# Variants of a minibinder against a HicB-like antitoxin

The target is the HicB-like antitoxin of toxin-antitoxin system domain-containing protein from Hyphomicrobiales.

Target sequence: MHYVALMHKDPDSAYGVSFPDLPGCYSAGDTVEEATRNATEGLGAFVRWMEADGDIVPAPRPPDQIMADPALVEDRRGAVLVLIPLVRDLGSTTRINVSLDLGLLEAIDAAAKHRKQTRSAFIASAVRKELAA

Starting binder sequence: MLDEKLAESARFAPLIFARFALMDFRREVREAGEEGRSEEELRRLRDRWRPLFRFIAEQAAEVSPEKRRKVEEAEAKLDEALEEGIELARRQ

Here is the predicted structure of the unmutated complex.
Amino acid sequence: MHYVALMHKDPDSAYGVSFPDLPGCYSAGDTVEEATRNATEGLGAFVRWMEADGDIVPAPRPPDQIMADPALVEDRRGAVLVLIPLVRDLGSTTRINVSLDLGLLEAIDAAAKHRKQTRSAFIASAVRKELAA
Amino acid sequence: MLDEKLAESARFAPLIFARFALMDFRREVREAGEEGRSEEELRRLRDRWRPLFRFIAEQAAEVSPEKRRKVEEAEAKLDEALEEGIELARRQ
């Protein structure tokens, strides 16, 4: 599933990316590559946020409908059209610091090693099981 | 977190974000006006968009007072766009 994005470059600023079908979903970057990567992460986060709030996520319109839409003439002016994939798992991890009992941590590491997992993978797996119970 | 990623992006490019937000609002209020929605509904739409502009202005202020002022100038244009939408609704 892909959403159409419009990329603009201000003379004295970064590349900006907006999504005509998702008002309020914006991203930016210093280069086209960075702006595209940030838009991919931003799209996933925005959609996940809408779903968590119970909002209906608008379906993506195909590029020919976006290009033909008279309401978007100003939005398209000076913009490059980019297709951005909706990747629901992209950028889903974050780094946190936690304090755990040393004995528990040793048990976690032993169990993770036994299963040929990293510490992080073991913890995530265990928490998913607990939340599903 | 979603709010933190949005904040980082808004601090990075506040003026282009303000431009995007104004364009999105103009389109939505014009569509609502063409549908003949009441003046109260159009004012509620403007009020729903104003917090985003204030958030962008707060992020812009962390970069420079000049960028904050430019975002606030864009926010003032919400009222101009609202009046255009109200005029369209009256013609329906």

All structures and binding outcomes here are predictions from computed models of the interface, not measurements.

## Serine in place of Phe20, leucine in place of Arg27

After serine replaces Phe20 and leucine replaces Arg27, the binder is predicted to bind far more loosely than the starting design. On binder helix 2, Phe20 lies against target His8, Gly16, Val17, Ser18 and Tyr26, while Arg27 meets target Ala71 and Leu72 and forms a salt bridge with Asp75. The mutant cannot be placed reliably, and neither change is kept.

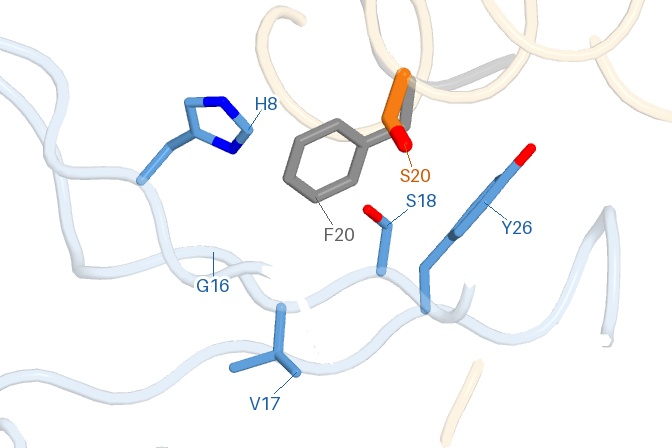
Serine (orange) in place of Phe20 (gray), overlaid on the earlier pose, with target His8, Val17 and Tyr26 (blue). Dashes in these pictures mark polar contacts in a single prediction; only those that persist from model to model count as bonds in the text.

## Serine in place of Phe20

Serine in place of Phe20 alone leaves a much weaker predicted binder, again without a dependable pose. A small polar side chain presumably cannot cover the broad patch under the ring. The starting design remains the running best.

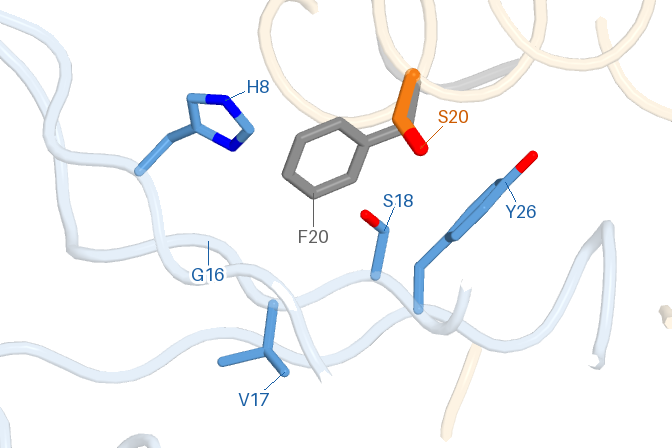
Serine in place of Phe20, overlaid on the earlier pose, with target His8, Ser18 and Tyr26.

## Glutamine in place of Ser9

With glutamine in place of Ser9, the binder is expected to bind more avidly. Serine makes no lasting contact from helix 1, whereas glutamine reaches target Ser27 and Asn38 and hydrogen-bonds to the backbone of target Ala28. The added reach probably explains the gain, and this mutant becomes the running best.

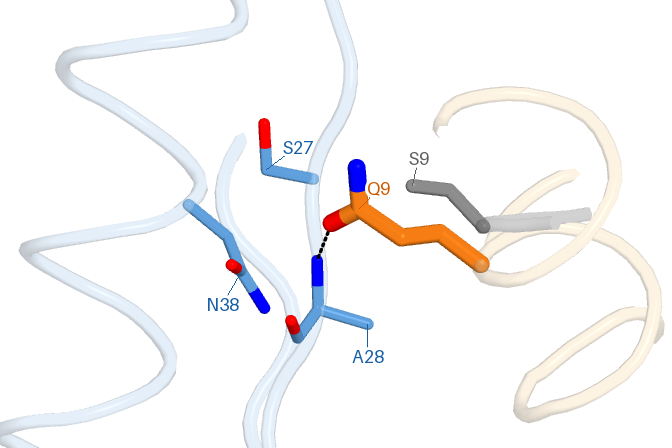
Glutamine in place of Ser9, with target Ser27, Ala28 and Asn38.

## Phenylalanine in place of Ala21

The mutant with phenylalanine in place of Ala21 is modelled as a far weaker binder than the running best. This helix 2 position still touches target Tyr26, but both it and binder Phe20 lose their backbone hydrogen bonds to that residue. Binder Gln9 also leaves target Ser27 and Asn38, suggesting that the bulk shifts the interface. Alanine stays.

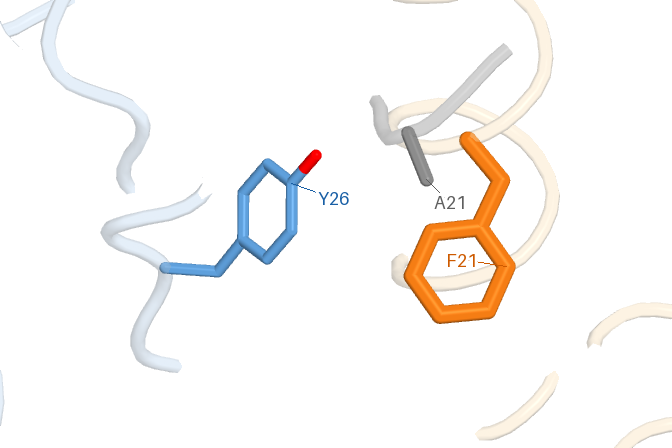
Phenylalanine in place of Ala21, beside target Tyr26.

## Leucine in place of both Met23 and Glu28

After leucines replace Met23 and Glu28 on helix 2, the binder is predicted to bind more tightly. Met23 touches target Glu74 and Asp75, and Leu23 here touches only Asp75. Leu28 rests on target Pro23, a nonpolar ring that glutamate only grazes. Neither change can be credited alone, and both carry forward.

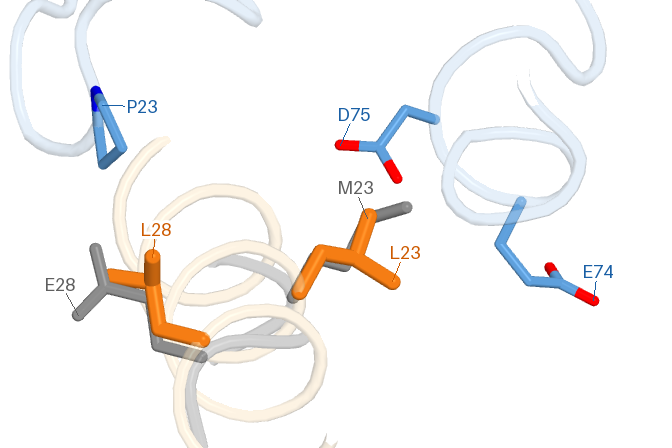
Leucines in place of Met23 and Glu28, with target Pro23, Glu74 and Asp75.

## Asparagine in place of Leu23

Asparagine in place of Leu23 leaves predicted binding about equally good. Contact with target Asp75 nearly disappears, so close packing here seems to contribute little. The running best keeps leucine.

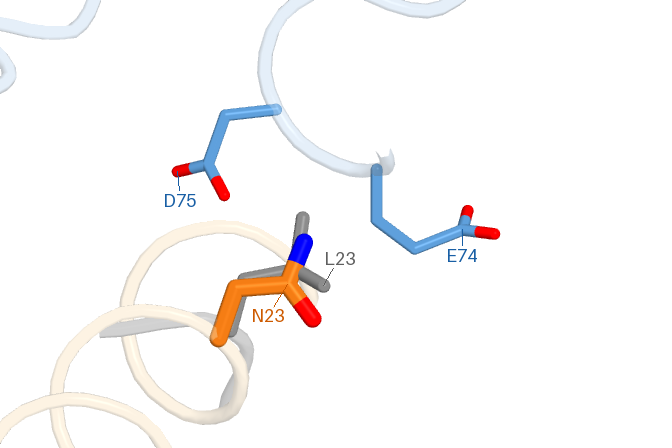
Asparagine in place of Leu23, with target Glu74 and Asp75.

## Tyrosine in place of Leu28

With tyrosine in place of Leu28, the binder is expected to bind much less avidly. The position loses its contact with target Pro23, although binder Leu52 gains one with target Tyr26. The ring may fit poorly, but the contacts do not explain so large a drop. Leucine stays.

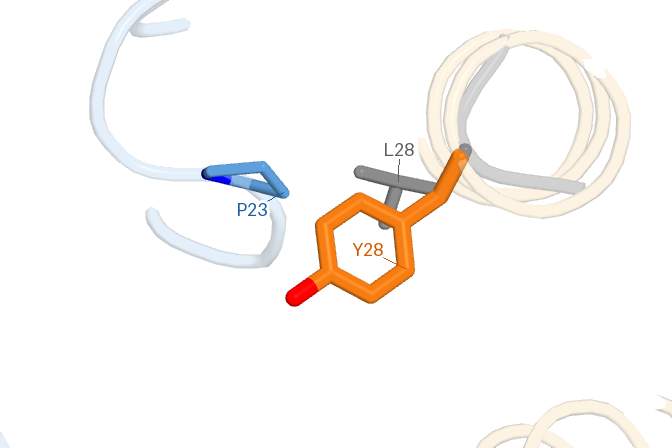
Tyrosine in place of Leu28, with target Pro23.

## Tyrosine in place of Trp49

The mutant with tyrosine in place of Trp49 is a weaker predicted binder than the running best. From helix 3, tryptophan leans on target Pro23, whereas tyrosine only brushes target Pro23, Gly24 and Tyr26. The larger ring system probably spans the gap better, and it is retained.

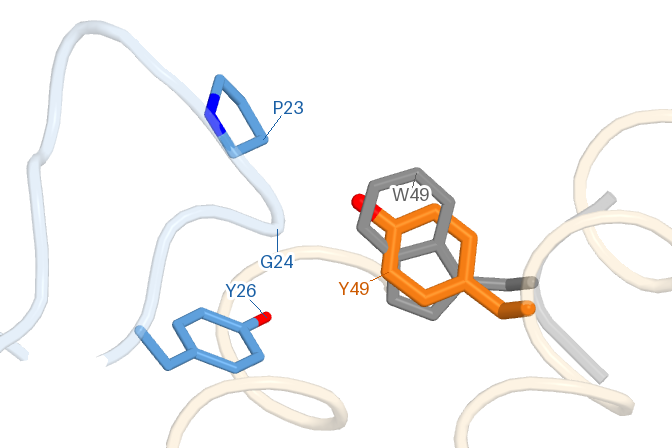
Tyrosine in place of Trp49, with target Pro23, Gly24 and Tyr26.

## Isoleucine in place of Asp24

After isoleucine replaces Asp24, the binder is computed to bind far more loosely, with no reliable pose. On helix 2, aspartate sits against target Pro23 and Tyr26 and hydrogen-bonds to Tyr26 and the target Gly24 backbone. These bonds, which an isoleucine side chain cannot make, appear to outweigh any repulsion from nearby target Asp75. Aspartate stays.

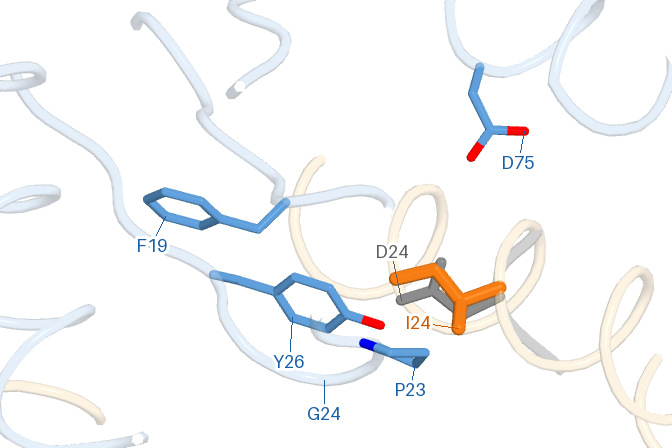
Isoleucine in place of Asp24, overlaid on the earlier pose, with target Pro23, Gly24, Tyr26 and Asp75.

## Aspartate in place of Leu23

Aspartate in place of Leu23 leaves a weaker predicted binder. Contact with target Asp75 is lost, but neutral asparagine nearly loses it too at no evident cost. Repulsion from target Glu74 and Asp75 is therefore the likelier cause, and the change is dropped.

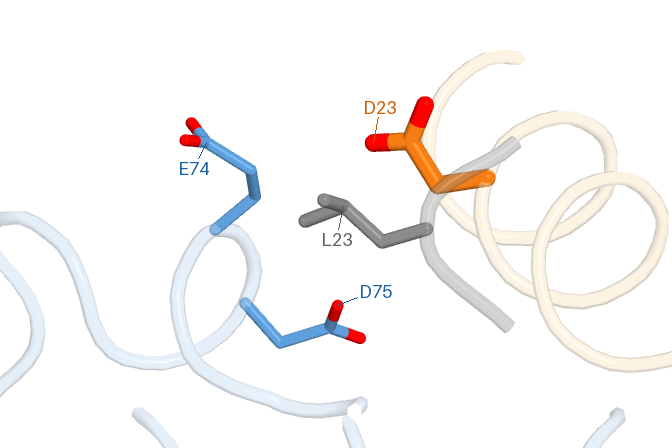
Aspartate in place of Leu23, with target Glu74 and Asp75.

## Histidine in place of Gln9

With histidine in place of Gln9, the binder is expected to bind less avidly. Histidine covers much the same site but hydrogen-bonds to target Asn38 instead of the Ala28 backbone, and binder Ile16 leaves target Gly16. The backbone may be the more valuable partner. Glutamine stays.

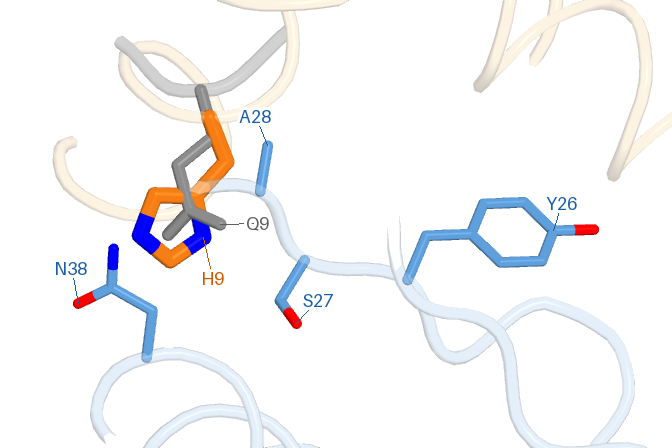
Histidine in place of Gln9, with target Ser27, Ala28 and Asn38.

## Arginine in place of Phe20

The mutant with arginine in place of Phe20 is modelled as a much weaker binder than the running best. Arginine keeps contact with target His8, Ser18 and Tyr26 but misses Gly16 and Val17. Both backbone hydrogen bonds to target Tyr26 vanish, as does the salt bridge from binder Arg27 to target Asp75. A flexible, charged chain seems a poor substitute for the ring, which is retained.

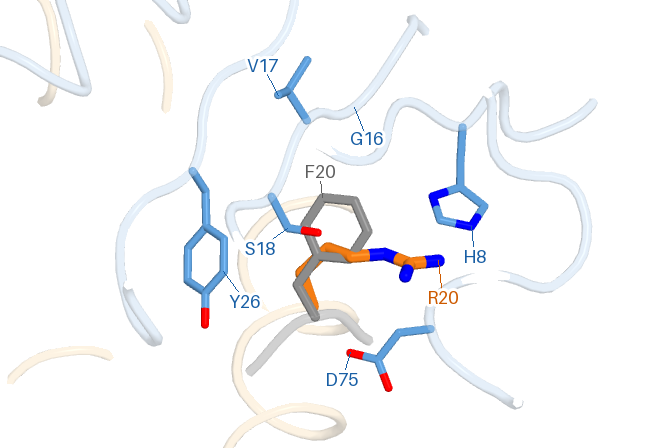
Arginine in place of Phe20, with target His8, Gly16, Val17, Ser18 and Tyr26.

## Lysine in place of Phe12

After lysine replaces Phe12 on helix 1, the binder is predicted to bind more tightly. Phenylalanine lies against target Ala14, Gly29 and Asp30. Lysine forms salt bridges with target Asp30 and Glu34, and its backbone hydrogen-bonds to that of target Ala14. Positive charge apparently suits this acidic patch, and the mutant becomes the running best.

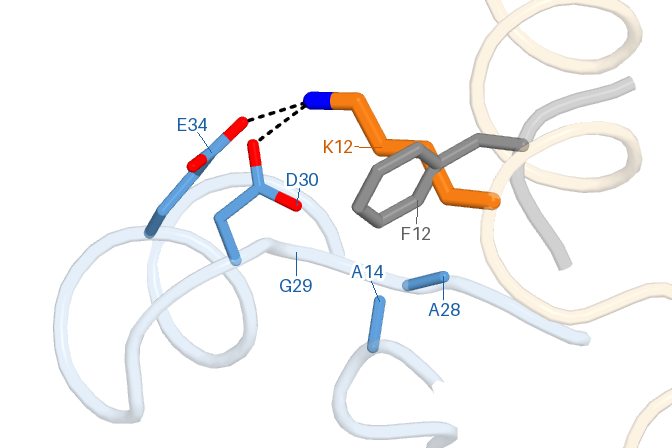
Lysine in place of Phe12, with target Ala14, Asp30 and Glu34.

## Tyrosine in place of Lys5, lysine in place of Ala21

Tyrosine in place of Lys5 and lysine in place of Ala21 leave a far weaker predicted binder, whose placement is uncertain. Tyrosine cannot maintain the helix 1 salt bridge to target Glu41, and the new lysine may crowd target Tyr26. Either or both could be responsible, and neither is kept.

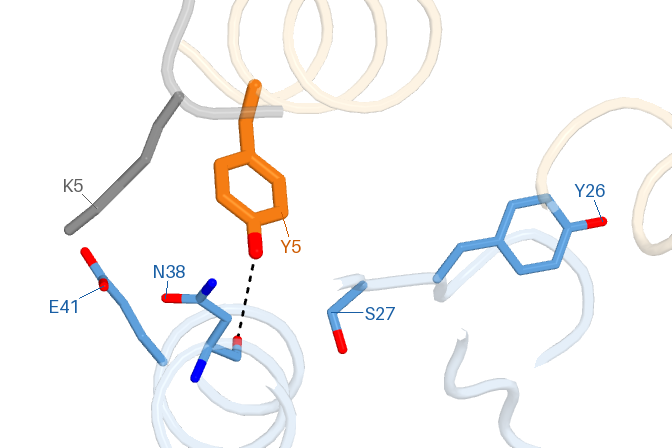
Tyrosine in place of Lys5, with target Tyr26, Asn38 and Glu41.

## Arginine in place of Lys12

With arginine in place of Lys12, the binder is expected to bind much as before. Arginine preserves the salt bridges to target Asp30 and Glu34 and the backbone bond to target Ala14, suggesting that either long, positive side chain serves. Lysine stays.

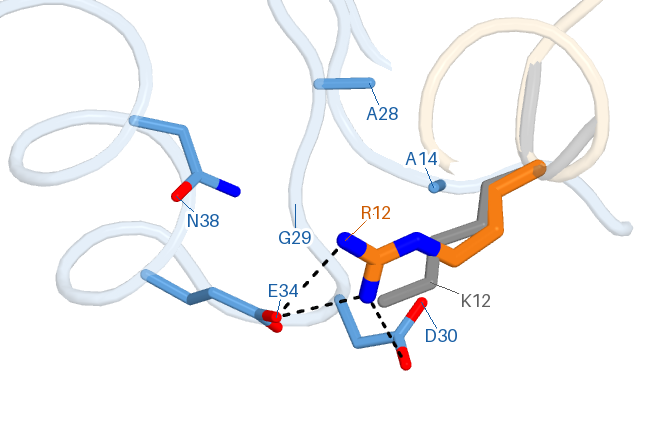
Arginine in place of Lys12, with target Ala14, Asp30 and Glu34.

## Glutamate in place of Leu28, arginine in place of Ile86

The mutant with glutamate in place of Leu28 and arginine in place of Ile86 is about level with the running best in predicted binding. Glutamate only skims target Pro23, and position 86 on helix 4 has no stable target contact with either side chain. Unless the changes offset each other, leucine's contact with target Pro23 seems to add little. Neither carries forward.

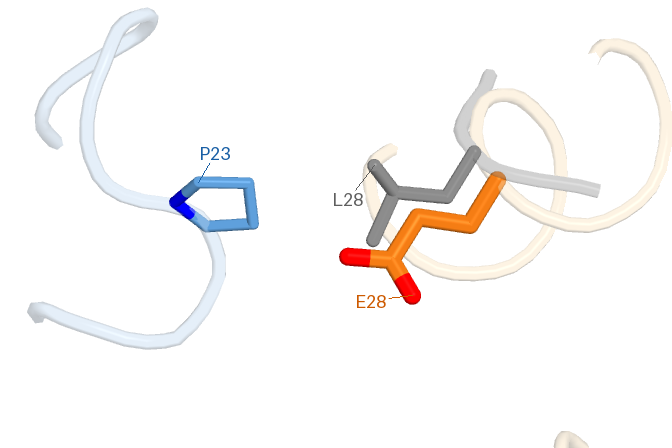
Glutamate in place of Leu28, with target Pro23.

## Tyrosine in place of Ile16

After tyrosine replaces Ile16 on helix 2, the binder is computed to bind about as before. Isoleucine touches target His8 and Asp10, whereas tyrosine hydrogen-bonds to target His8 and Ser18 and the backbones of Leu6, Gly16 and Ser18. Shifts elsewhere may cancel this gain: binder Arg19 trades target Asp10 for Glu74, and binder Phe17 and Phe20 lose target Ala28 and Gly16, respectively. Isoleucine stays.

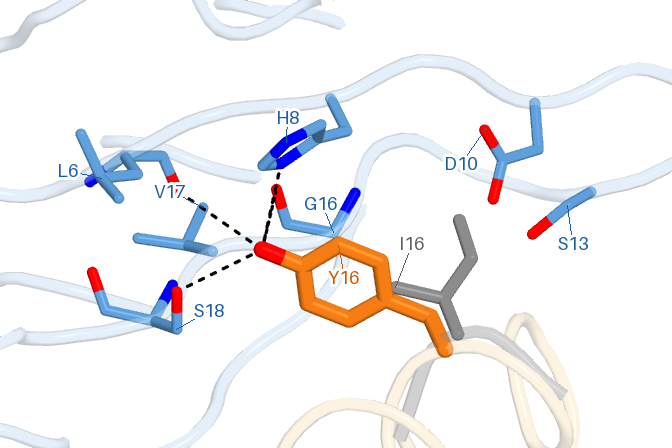
Tyrosine in place of Ile16, with target Leu6, His8, Asp10, Gly16 and Ser18.

## Tyrosine in place of Ala13

Tyrosine in place of Ala13 leaves a weaker predicted binder. Alanine hardly reaches the target from its loop, while tyrosine covers target Ala14, Ala28 and Gly29 and hydrogen-bonds to Asp30. However, binder Gln9 loses its packing against target Ala28, and binder Lys12 loses its bond to target Ala14 and its packing against Asp30. The ring seems to displace useful neighbors and is not kept.

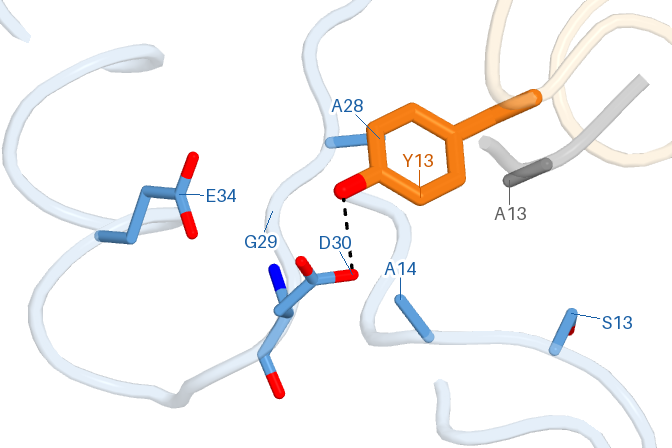
Tyrosine in place of Ala13, with target Ala14, Ala28, Gly29 and Asp30.

## The overall best and what the predictions favor

The overall best carries Gln9, Lys12, Leu23 and Leu28. Its interface is modelled with confidence, and it is predicted to bind far better than the starting design.

Final binder sequence: MLDEKLAEQARKAPLIFARFALLDFRRLVREAGEEGRSEEELRRLRDRWRPLFRFIAEQAAEVSPEKRRKVEEAEAKLDEALEEGIELARRQ

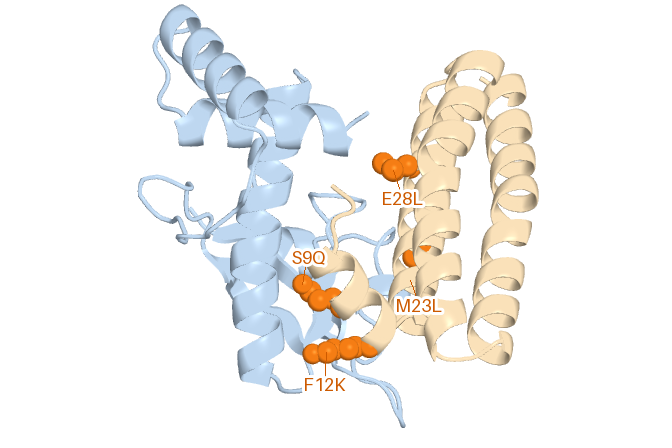
The final complex, with the target pale blue, the binder pale orange and side chains that differ from the start as orange spheres.

The predictions favor an interface centered on binder helix 2 and target Tyr26. Its core is aromatic Phe20 across the target strands, small Ala21 allowing close backbone approach, and Asp24 supplying hydrogen bonds. Around it, they favor glutamine at binder position 9 to reach the target Ala28 backbone, lysine or arginine at 12 to pair with target Asp30 and Glu34, and tryptophan at 49 against target Pro23.

Other binder positions are more tolerant: 16 accepts isoleucine or tyrosine, 23 leucine or asparagine, and 28 leucine or probably glutamate. The predictions disfavor serine or arginine at 20, isoleucine at 24, negative charge at 23, and large rings at 13, 21 or 28. Added contacts do not assure tighter predicted binding, especially when they disturb existing ones.